# Mutating a nanobody against a helix-turn-helix regulator

The target is a helix-turn-helix transcriptional regulator from Roseobacteraceae.

Target sequence: MCRCTFAEMKEFAMQAKTYSIDEFCSVFGLSRSSYYRLRKAGAGPRVAKIGGRVVVPAAVADKWLAQRTEAST

Starting nanobody, numbered sequentially along the chain: QVQLVESGGGLVQAGGSLRLSCAASGYTDGIIAMGWYRQAPGKERELVAGILAYQPITYYADSVKGRFTISRDNAKNTVYLQMNSLKPEDTAVYYCAALVVGGGLYAYWGQGTQVTVSS

The two are predicted to dock like this:
Amino acid sequence: MCRCTFAEMKEFAMQAKTYSIDEFCSVFGLSRSSYYRLRKAGAGPRVAKIGGRVVVPAAVADKWLAQRTEAST
Amino acid sequence: QVQLVESGGGLVQAGGSLRLSCAASGYTDGIIAMGWYRQAPGKERELVAGILAYQPITYYADSVKGRFTISRDNAKNTVYLQMNSLKPEDTAVYYCAALVVGGGLYAYWGQGTQVTVSS
């Protein structure tokens, strides 16, 4: 692993649309307790730690929801 | 977890063009950004261009603005670097890089592809 450590790429990636855990819960209609229950069961969205904050990238959240959407006619 | 494979490098005359490709495989759903670094002999690796997954936001180093274009084909999980008006100073090994979410934020490199620009 070189000294560059991806610092520039990580700073650039901070422009990505993300949700905090609270925002994710609000937008996707979950309580915090339901979120943590899903996470404990391995069924929650993948998260990232950026600058000491835990976030859900919007693209990840959208894919997570799509995977959990039941088929309907 | 994520594998990155670069292609498209080679020898080209100054003023010429090359198009680099980087194909991602494995856990690609977690990719939030991809980009290209380069390392010239005796120099540190530098970020040349970046692109966000699923957002039309790009980055270019000042030395390549107006000459290089990064793009992404989400269906193929592939990122391209179109390099035009190449200069001898662009000679370097070009590395594809990806930032991936998976319980943390992880970085992956490709093995690199050599670009050599002759005067």

Every structure and binding outcome here is a prediction from modeling, not a measurement.

## Mutant 1: G104I

The binder's Gly104, in CDR3, only grazes target Val47. Does predicted binding rise after G104I?

No, it stays about flat, and the starting design remains the baseline. Ile104 merely brushes target Val47 and Lys49, so its added bulk probably finds little to bury.

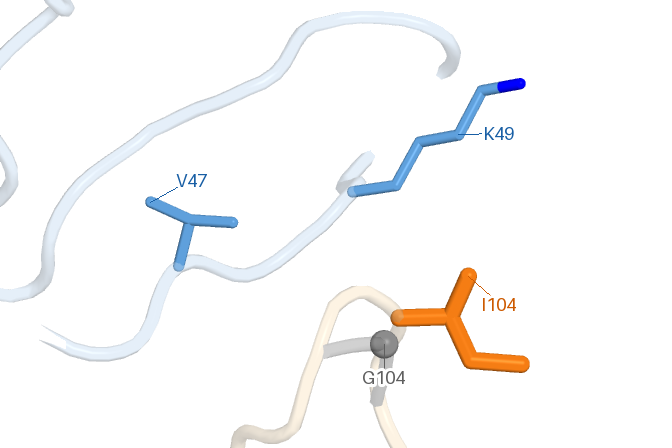
G104I beside target Val47 and Lys49, with the old side chain gray, the new one orange and target residues blue. The close-ups each come from a single predicted structure, whose polar contacts are dashed; only those that persist from model to model count as bonds in the text.

## Mutant 2: Q55E

In CDR2, Gln55 rests against target Ala16 and hydrogen-bonds to the backbone of target Lys17. Does Q55E gain or lose predicted affinity?

Neither: it is roughly conserved, and the baseline stands. Glu55 keeps the hydrogen bond but loses the Ala16 contact. Its similar shape and polar tip plausibly let it stand in for glutamine.

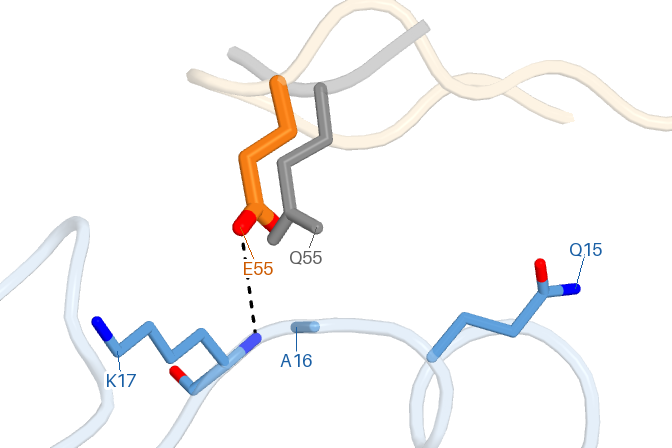
Q55E with target Gln15, Ala16 and Lys17.

## Mutant 3: L99E

Leu99 of CDR3 lies against Phe6, Met9 and Lys10 on a target helix. How does L99E alter the modeled interaction?

It diminishes it, and the mutation is dropped. The mutant has no reliable docked position. Burying a carboxylate beside phenylalanine and methionine likely costs more than the nearby lysine can repay.

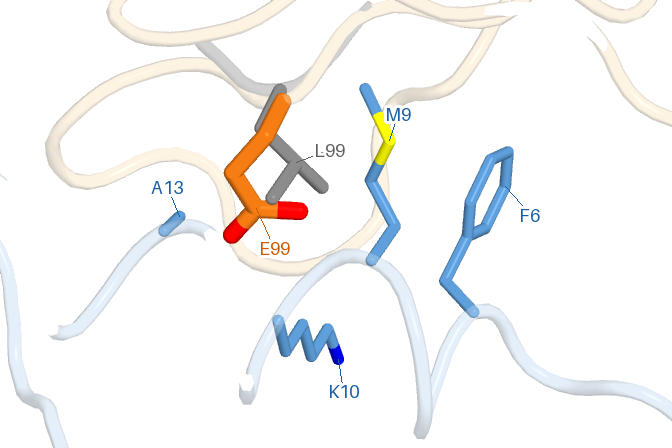
L99E laid onto the baseline's pose, with target Phe6, Met9, Lys10 and Ala13.

## Mutant 4: Q55F

The binder's Gln55 touches target Ala16 and bonds to the Lys17 backbone. Would you expect Q55F to loosen the predicted hold?

Yes, it loosens, so Gln55 stays. No convincing complex emerges. Phenylalanine cannot make the side-chain hydrogen bond available to glutamine or glutamate, which suggests that this target loop prefers a polar partner.

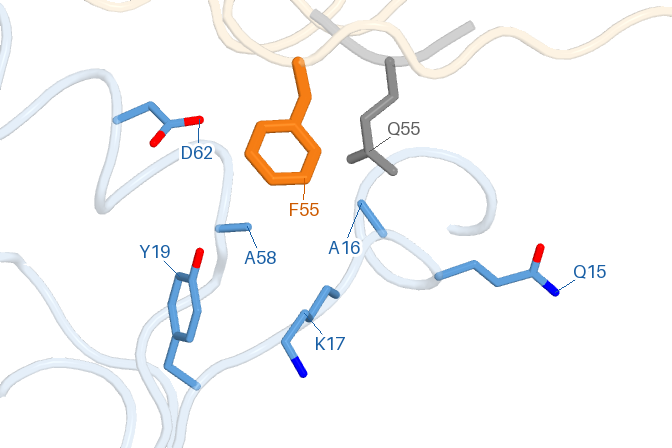
Q55F with target Gln15, Ala16, Lys17, Tyr19, Ala58 and Asp62.

## Mutant 5: Y27D/Y54R/A107L

Tyr27 in CDR1 skims target Arg46. Tyr54 in CDR2 meets target Ala59 and Lys63, hydrogen-bonding to the lysine, and Ala107 in CDR3 touches target Phe6. Does Y27D/Y54R/A107L compromise predicted binding?

It doesn't; it strengthens it, and this mutant becomes the baseline. Asp27 forms a salt bridge with target Arg46, while Leu107 covers target Met9 as well as Phe6. Arg54 lies against target Ala59 and Asp62, though uncomfortably near the positive Lys63.

Charge pairing and added hydrophobic burial probably outweigh that repulsion and the loss of a salt bridge between binder Glu44 and target Arg3. No single mutation can take the credit.

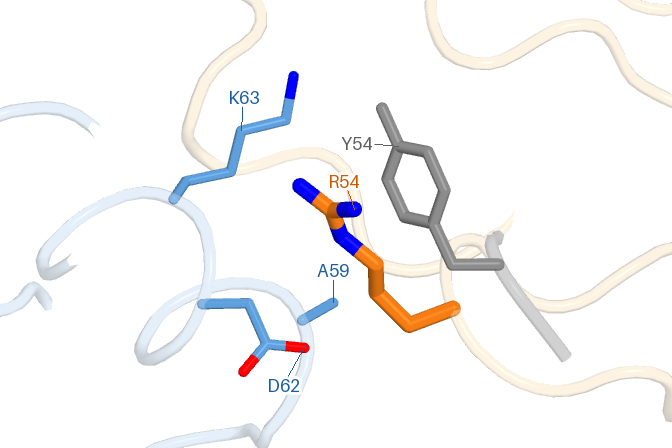
Y54R with target Ala59, Asp62 and Lys63.

## Mutant 6: V101L/Y106K

In CDR3, Val101 touches target Arg46 and Ala48 and makes a backbone hydrogen bond to Arg46. Tyr106 has no lasting target contact. Does V101L/Y106K leave predicted binding intact?

Yes, and it improves it, so both mutations join the baseline. Leu101 keeps those contacts and also reaches target Val47, Pro57 and Val60, while Lys106 only grazes target Phe6. Better filling of this hydrophobic patch is the likelier explanation, although the leucine is not tested alone.

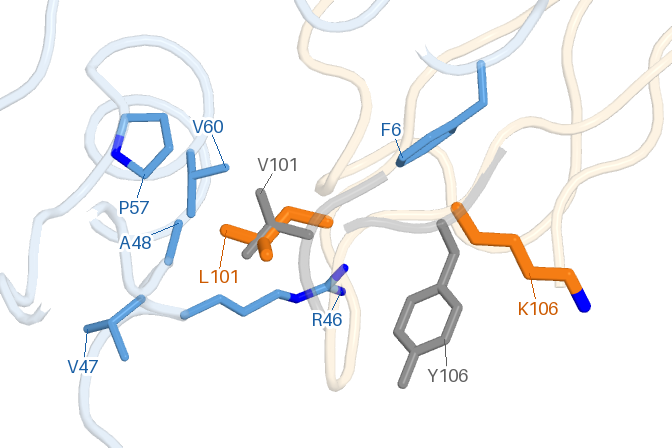
V101L/Y106K with target Phe6, Arg46, Val47, Ala48, Pro57 and Val60.

## Mutant 7: G30D/G35A/L101A

The binder's Gly30 brushes target Arg46 and Val60, and its Gly35 brushes target Met9. Leu101 occupies the patch around target Pro57. Does predicted binding rise after G30D/G35A/L101A?

No, it falls sharply, and the baseline holds. The binder shifts position and loses Asp27's salt bridge to target Arg46. Ala35 meets target Met9, but Asp30 lands near the like-charged target Asp22, and Ala101 only skims target Asp22, Glu23 and Ser26. Trimming leucine may remove an anchor, though either glycine replacement could contribute.

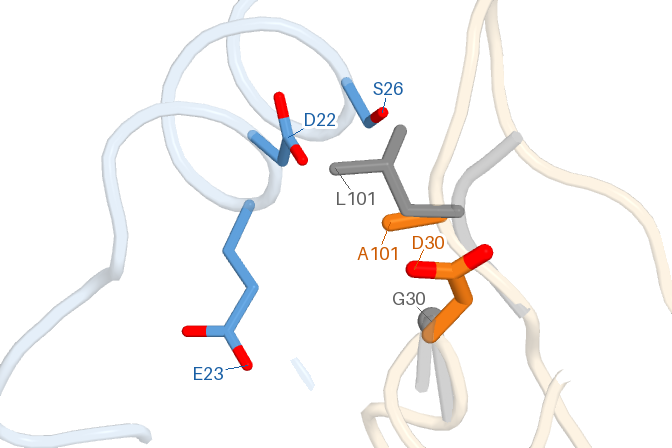
L101A and G30D with target Asp22, Glu23 and Ser26, the baseline binder laid onto the mutant's pose.

## Mutant 8: D29E/L52F/Y59F

Asp29 in CDR1 touches target Lys63 and hydrogen-bonds to target Gln67. In CDR2, Leu52 nestles against target Phe12, Gln15 and Ala16, and Tyr59 also meets Phe12. Does D29E/L52F/Y59F gain or lose predicted affinity?

It loses a great deal and is discarded. Without a trustworthy pose, the cause is uncertain. A ring at 52 may crowd the target helix, but the longer acid or the missing hydroxyl could also matter.

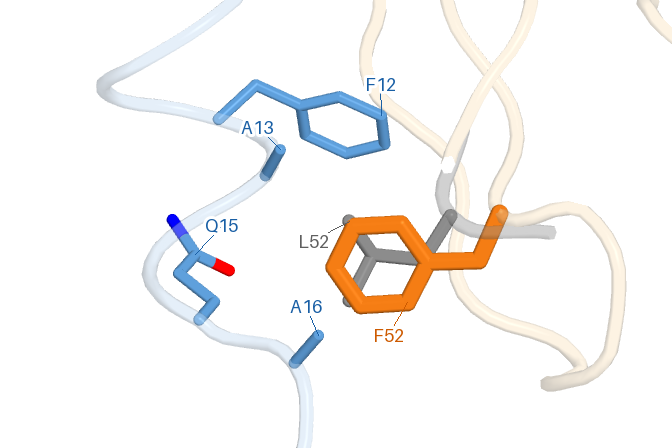
L52F with target Phe12, Ala13, Gln15 and Ala16.

## Mutant 9: A33Y/T58D/G102A

Ala33 in CDR1 sits against target Phe12, which Thr58 in CDR2 just brushes. Gly102 in CDR3 grazes target Arg46. How does A33Y/T58D/G102A alter the modeled interaction?

It greatly diminishes it, and none of the mutations is kept. The binder finds no dependable placement. Tyrosine may be too large for the space beside target Phe12, although its effect cannot be separated from the added charge or lost glycine flexibility.

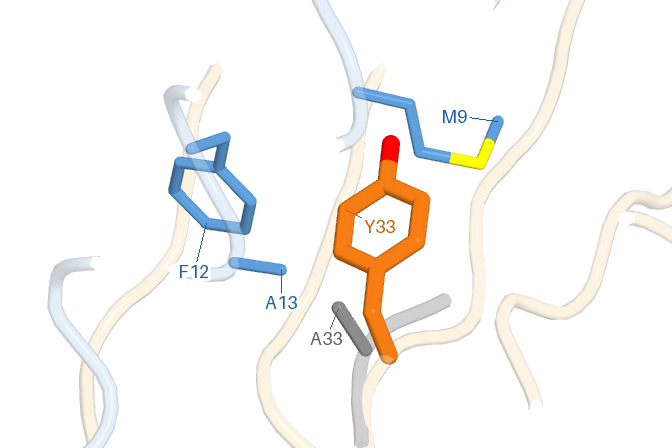
A33Y with target Met9, Phe12 and Ala13.

## Mutant 10: L99F/L107T

The binder's Leu99 and Leu107 both cover target Phe6 and Met9, and Leu107 also reaches target Thr5. Would you expect L99F/L107T to loosen the predicted hold?

Yes, it loosens considerably, so both leucines stay. Phe99 touches target Met9 and Ala13, while Thr107 makes no persistent contact. Neither now covers target Phe6, and giving up that hydrophobic burial probably contributes to the loss.

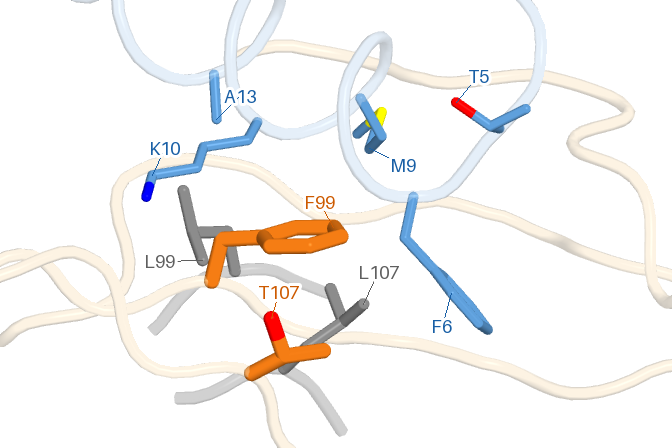
L99F/L107T with target Thr5, Phe6, Met9, Lys10 and Ala13.

## Mutant 11: R54H/L101V

In the baseline, Arg54 lies along target Ala58, Ala59 and Asp62, forming a salt bridge with the aspartate. Leu101 spans target Arg46, Val47, Ala48, Pro57 and Val60. Does R54H/L101V compromise predicted binding?

Yes, it does, and the baseline is unchanged. His54 retains only target Ala59, and Val101 no longer reaches target Pro57. The shorter, mostly neutral histidine gives up charge pairing and the valine gives up packing, so either could explain the decline.

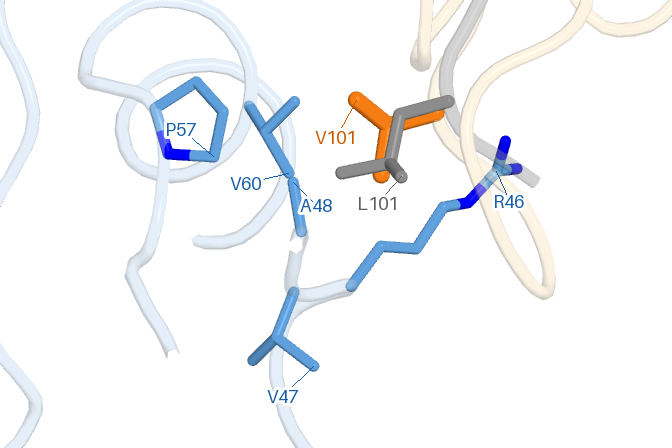
L101V with target Arg46, Val47, Ala48, Pro57 and Val60.

## Mutant 12: I51L/A97Y

Ile51 in CDR2 lightly touches target Phe12, and Ala97 in CDR3 lightly touches target Met9. Does I51L/A97Y leave predicted binding intact?

No, it impairs it severely, and the pair is dropped. Leu51 remains peripheral. Tyr97 presses against target Met9, but binder Leu99 loses that methionine and framework Tyr37 loses its hydrogen bond to the target Thr5 backbone. The large ring seems to displace existing contacts, though I51L may share the blame.

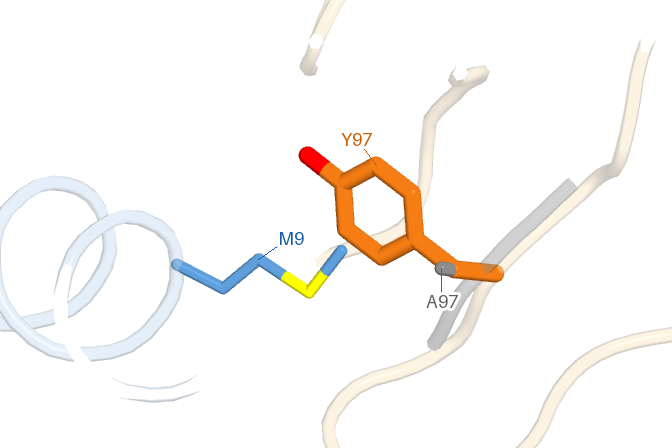
A97Y with target Met9.

## Mutant 13: A33P

The binder's Ala33 rests against target Phe12. Does predicted binding rise after A33P?

No, it falls, and alanine stays. Pro33 touches more of the target, adding Met9 and Ala13, but framework Arg45 and Leu47 lose target Thr5 and Glu8, respectively. Proline's ring and constrained backbone may disturb the surrounding fit, so extra local contact need not help.

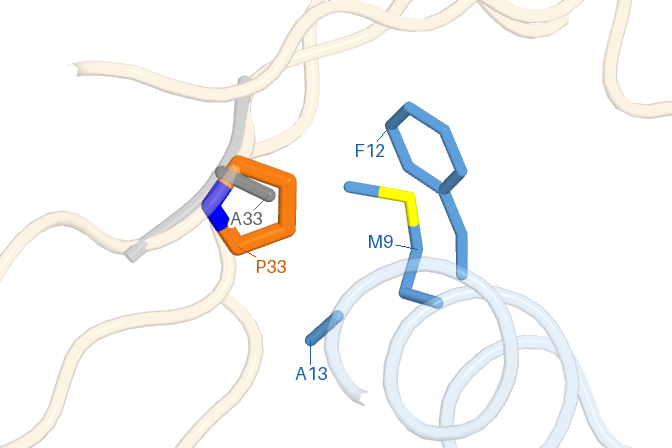
A33P with target Met9, Phe12 and Ala13.

## Mutant 14: G35P/T58E/L99I

The binder's Gly35 and Thr58 skim target Met9 and Phe12, respectively, while Leu99 covers target Phe6 and Met9. Does G35P/T58E/L99I gain or lose predicted affinity?

It loses heavily and is set aside. No credible pose is available to explain why. Proline could disrupt the binder's strand at 35, glutamate adds charge near an aromatic ring, and isoleucine branches closer to the backbone than leucine.

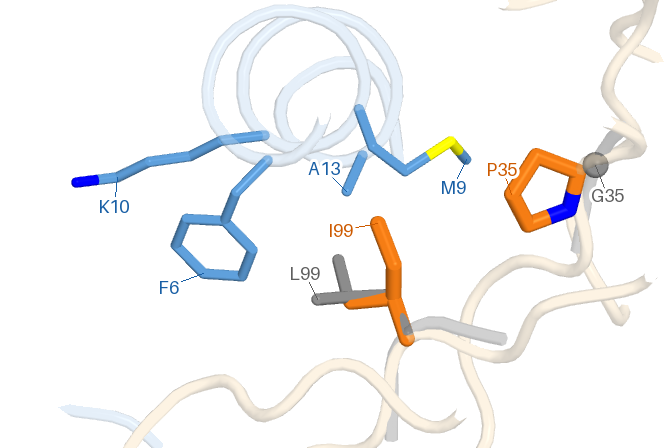
L99I and G35P with target Phe6, Met9, Lys10 and Ala13.

## Mutant 15: Q55E

In the current baseline, Gln55 touches target Ala16 and Lys17 and hydrogen-bonds to the Lys17 backbone. How does Q55E alter the modeled interaction here?

It enhances it, and this mutant becomes the baseline. Glu55 makes the same contacts, so these do not explain the gain. Its negative charge may suit target Lys17 or the binder's neighboring Arg54, which was tyrosine in mutant 2. A mutation that is neutral in one background can help in another.

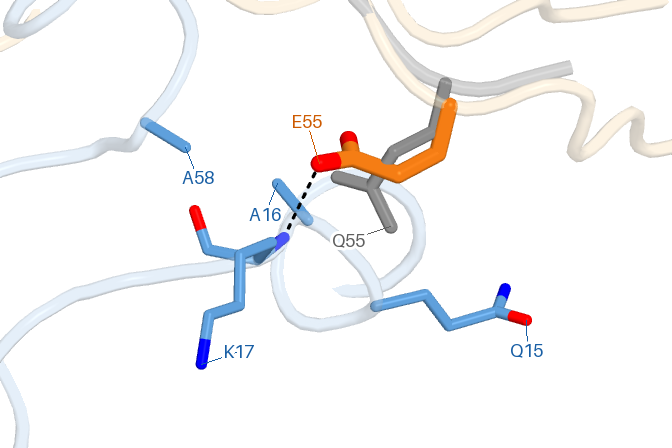
Q55E with target Gln15, Ala16, Lys17 and Ala58.

## Mutant 16: I32V/L101F

Ile32 in CDR1 touches target Pro57, as does Leu101, which also meets target Arg46, Val47, Ala48 and Val60. Would you expect I32V/L101F to loosen the predicted hold?

Yes, it loosens greatly, and the baseline stands. Val32 and Phe101 keep the same partners, while binder Arg45 and Leu107 lose target Thr5. These contacts hardly account for so large a drop, though the changed shapes may seat the binder less well.

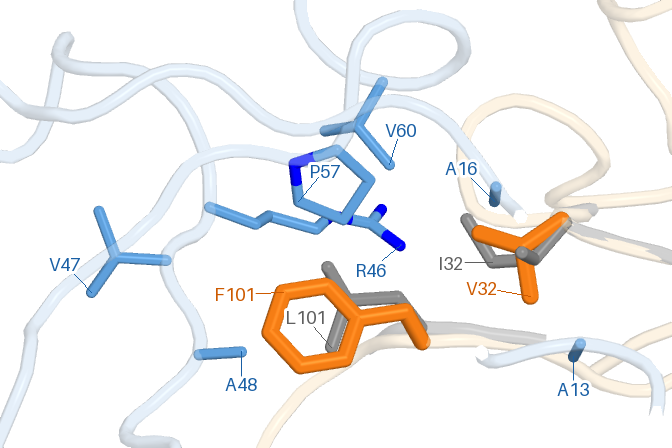
I32V/L101F with target Ala13, Ala16, Arg46, Val47, Ala48, Pro57 and Val60.

## What the target wants from a binder

The best design is mutant 15, carrying Y27D/Y54R/Q55E/V101L/Y106K/A107L. It is predicted to bind far better than the start, with a confidently modeled interface.

Final sequence: QVQLVESGGGLVQAGGSLRLSCAASGDTDGIIAMGWYRQAPGKERELVAGILAREPITYYADSVKGRFTISRDNAKNTVYLQMNSLKPEDTAVYYCAALVLGGGLKLYWGQGTQVTVSS

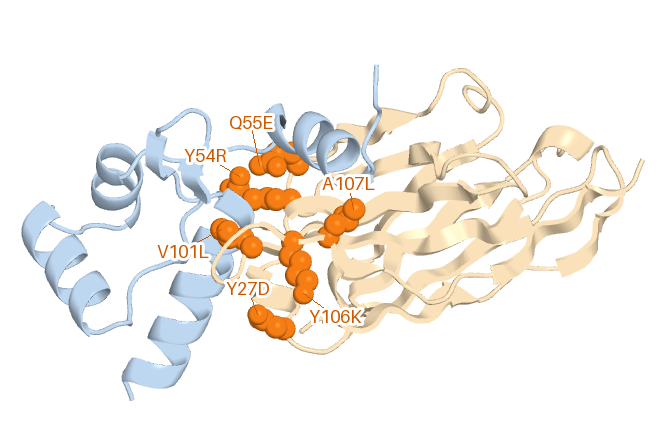
The final complex, with the target pale blue, the binder pale orange and side chains that differ from the start as orange spheres.

The predictions favor medium-sized hydrophobic side chains in two regions. Binder Leu99 and Leu107 cover target Phe6 and Met9, with framework Tyr37, Arg45 and Trp109 gathered around target Thr5. Binder Leu101 fills the patch formed by target Val47, Ala48, Pro57 and Val60. Mutants with alanine, valine or phenylalanine at 101 fare worse, although each carries other changes. Target Phe12 is accommodated by a small Ala33 alongside Leu52 and Tyr59.

Around these regions, the models favor polar and charged partners: an acid at binder position 27 for target Arg46, arginine at 54 for target Asp62, and glutamate at 55 for the target Lys17 backbone. Binder Asp29 adds a hydrogen bond to target Gln67.

The clearest things to avoid, each predicted to weaken binding on its own, are an acid at binder position 99, phenylalanine at 55 and proline at 33. Combined mutants also caution against large rings at 33, 52, 97 and 99, acids at 58, and replacing Gly35.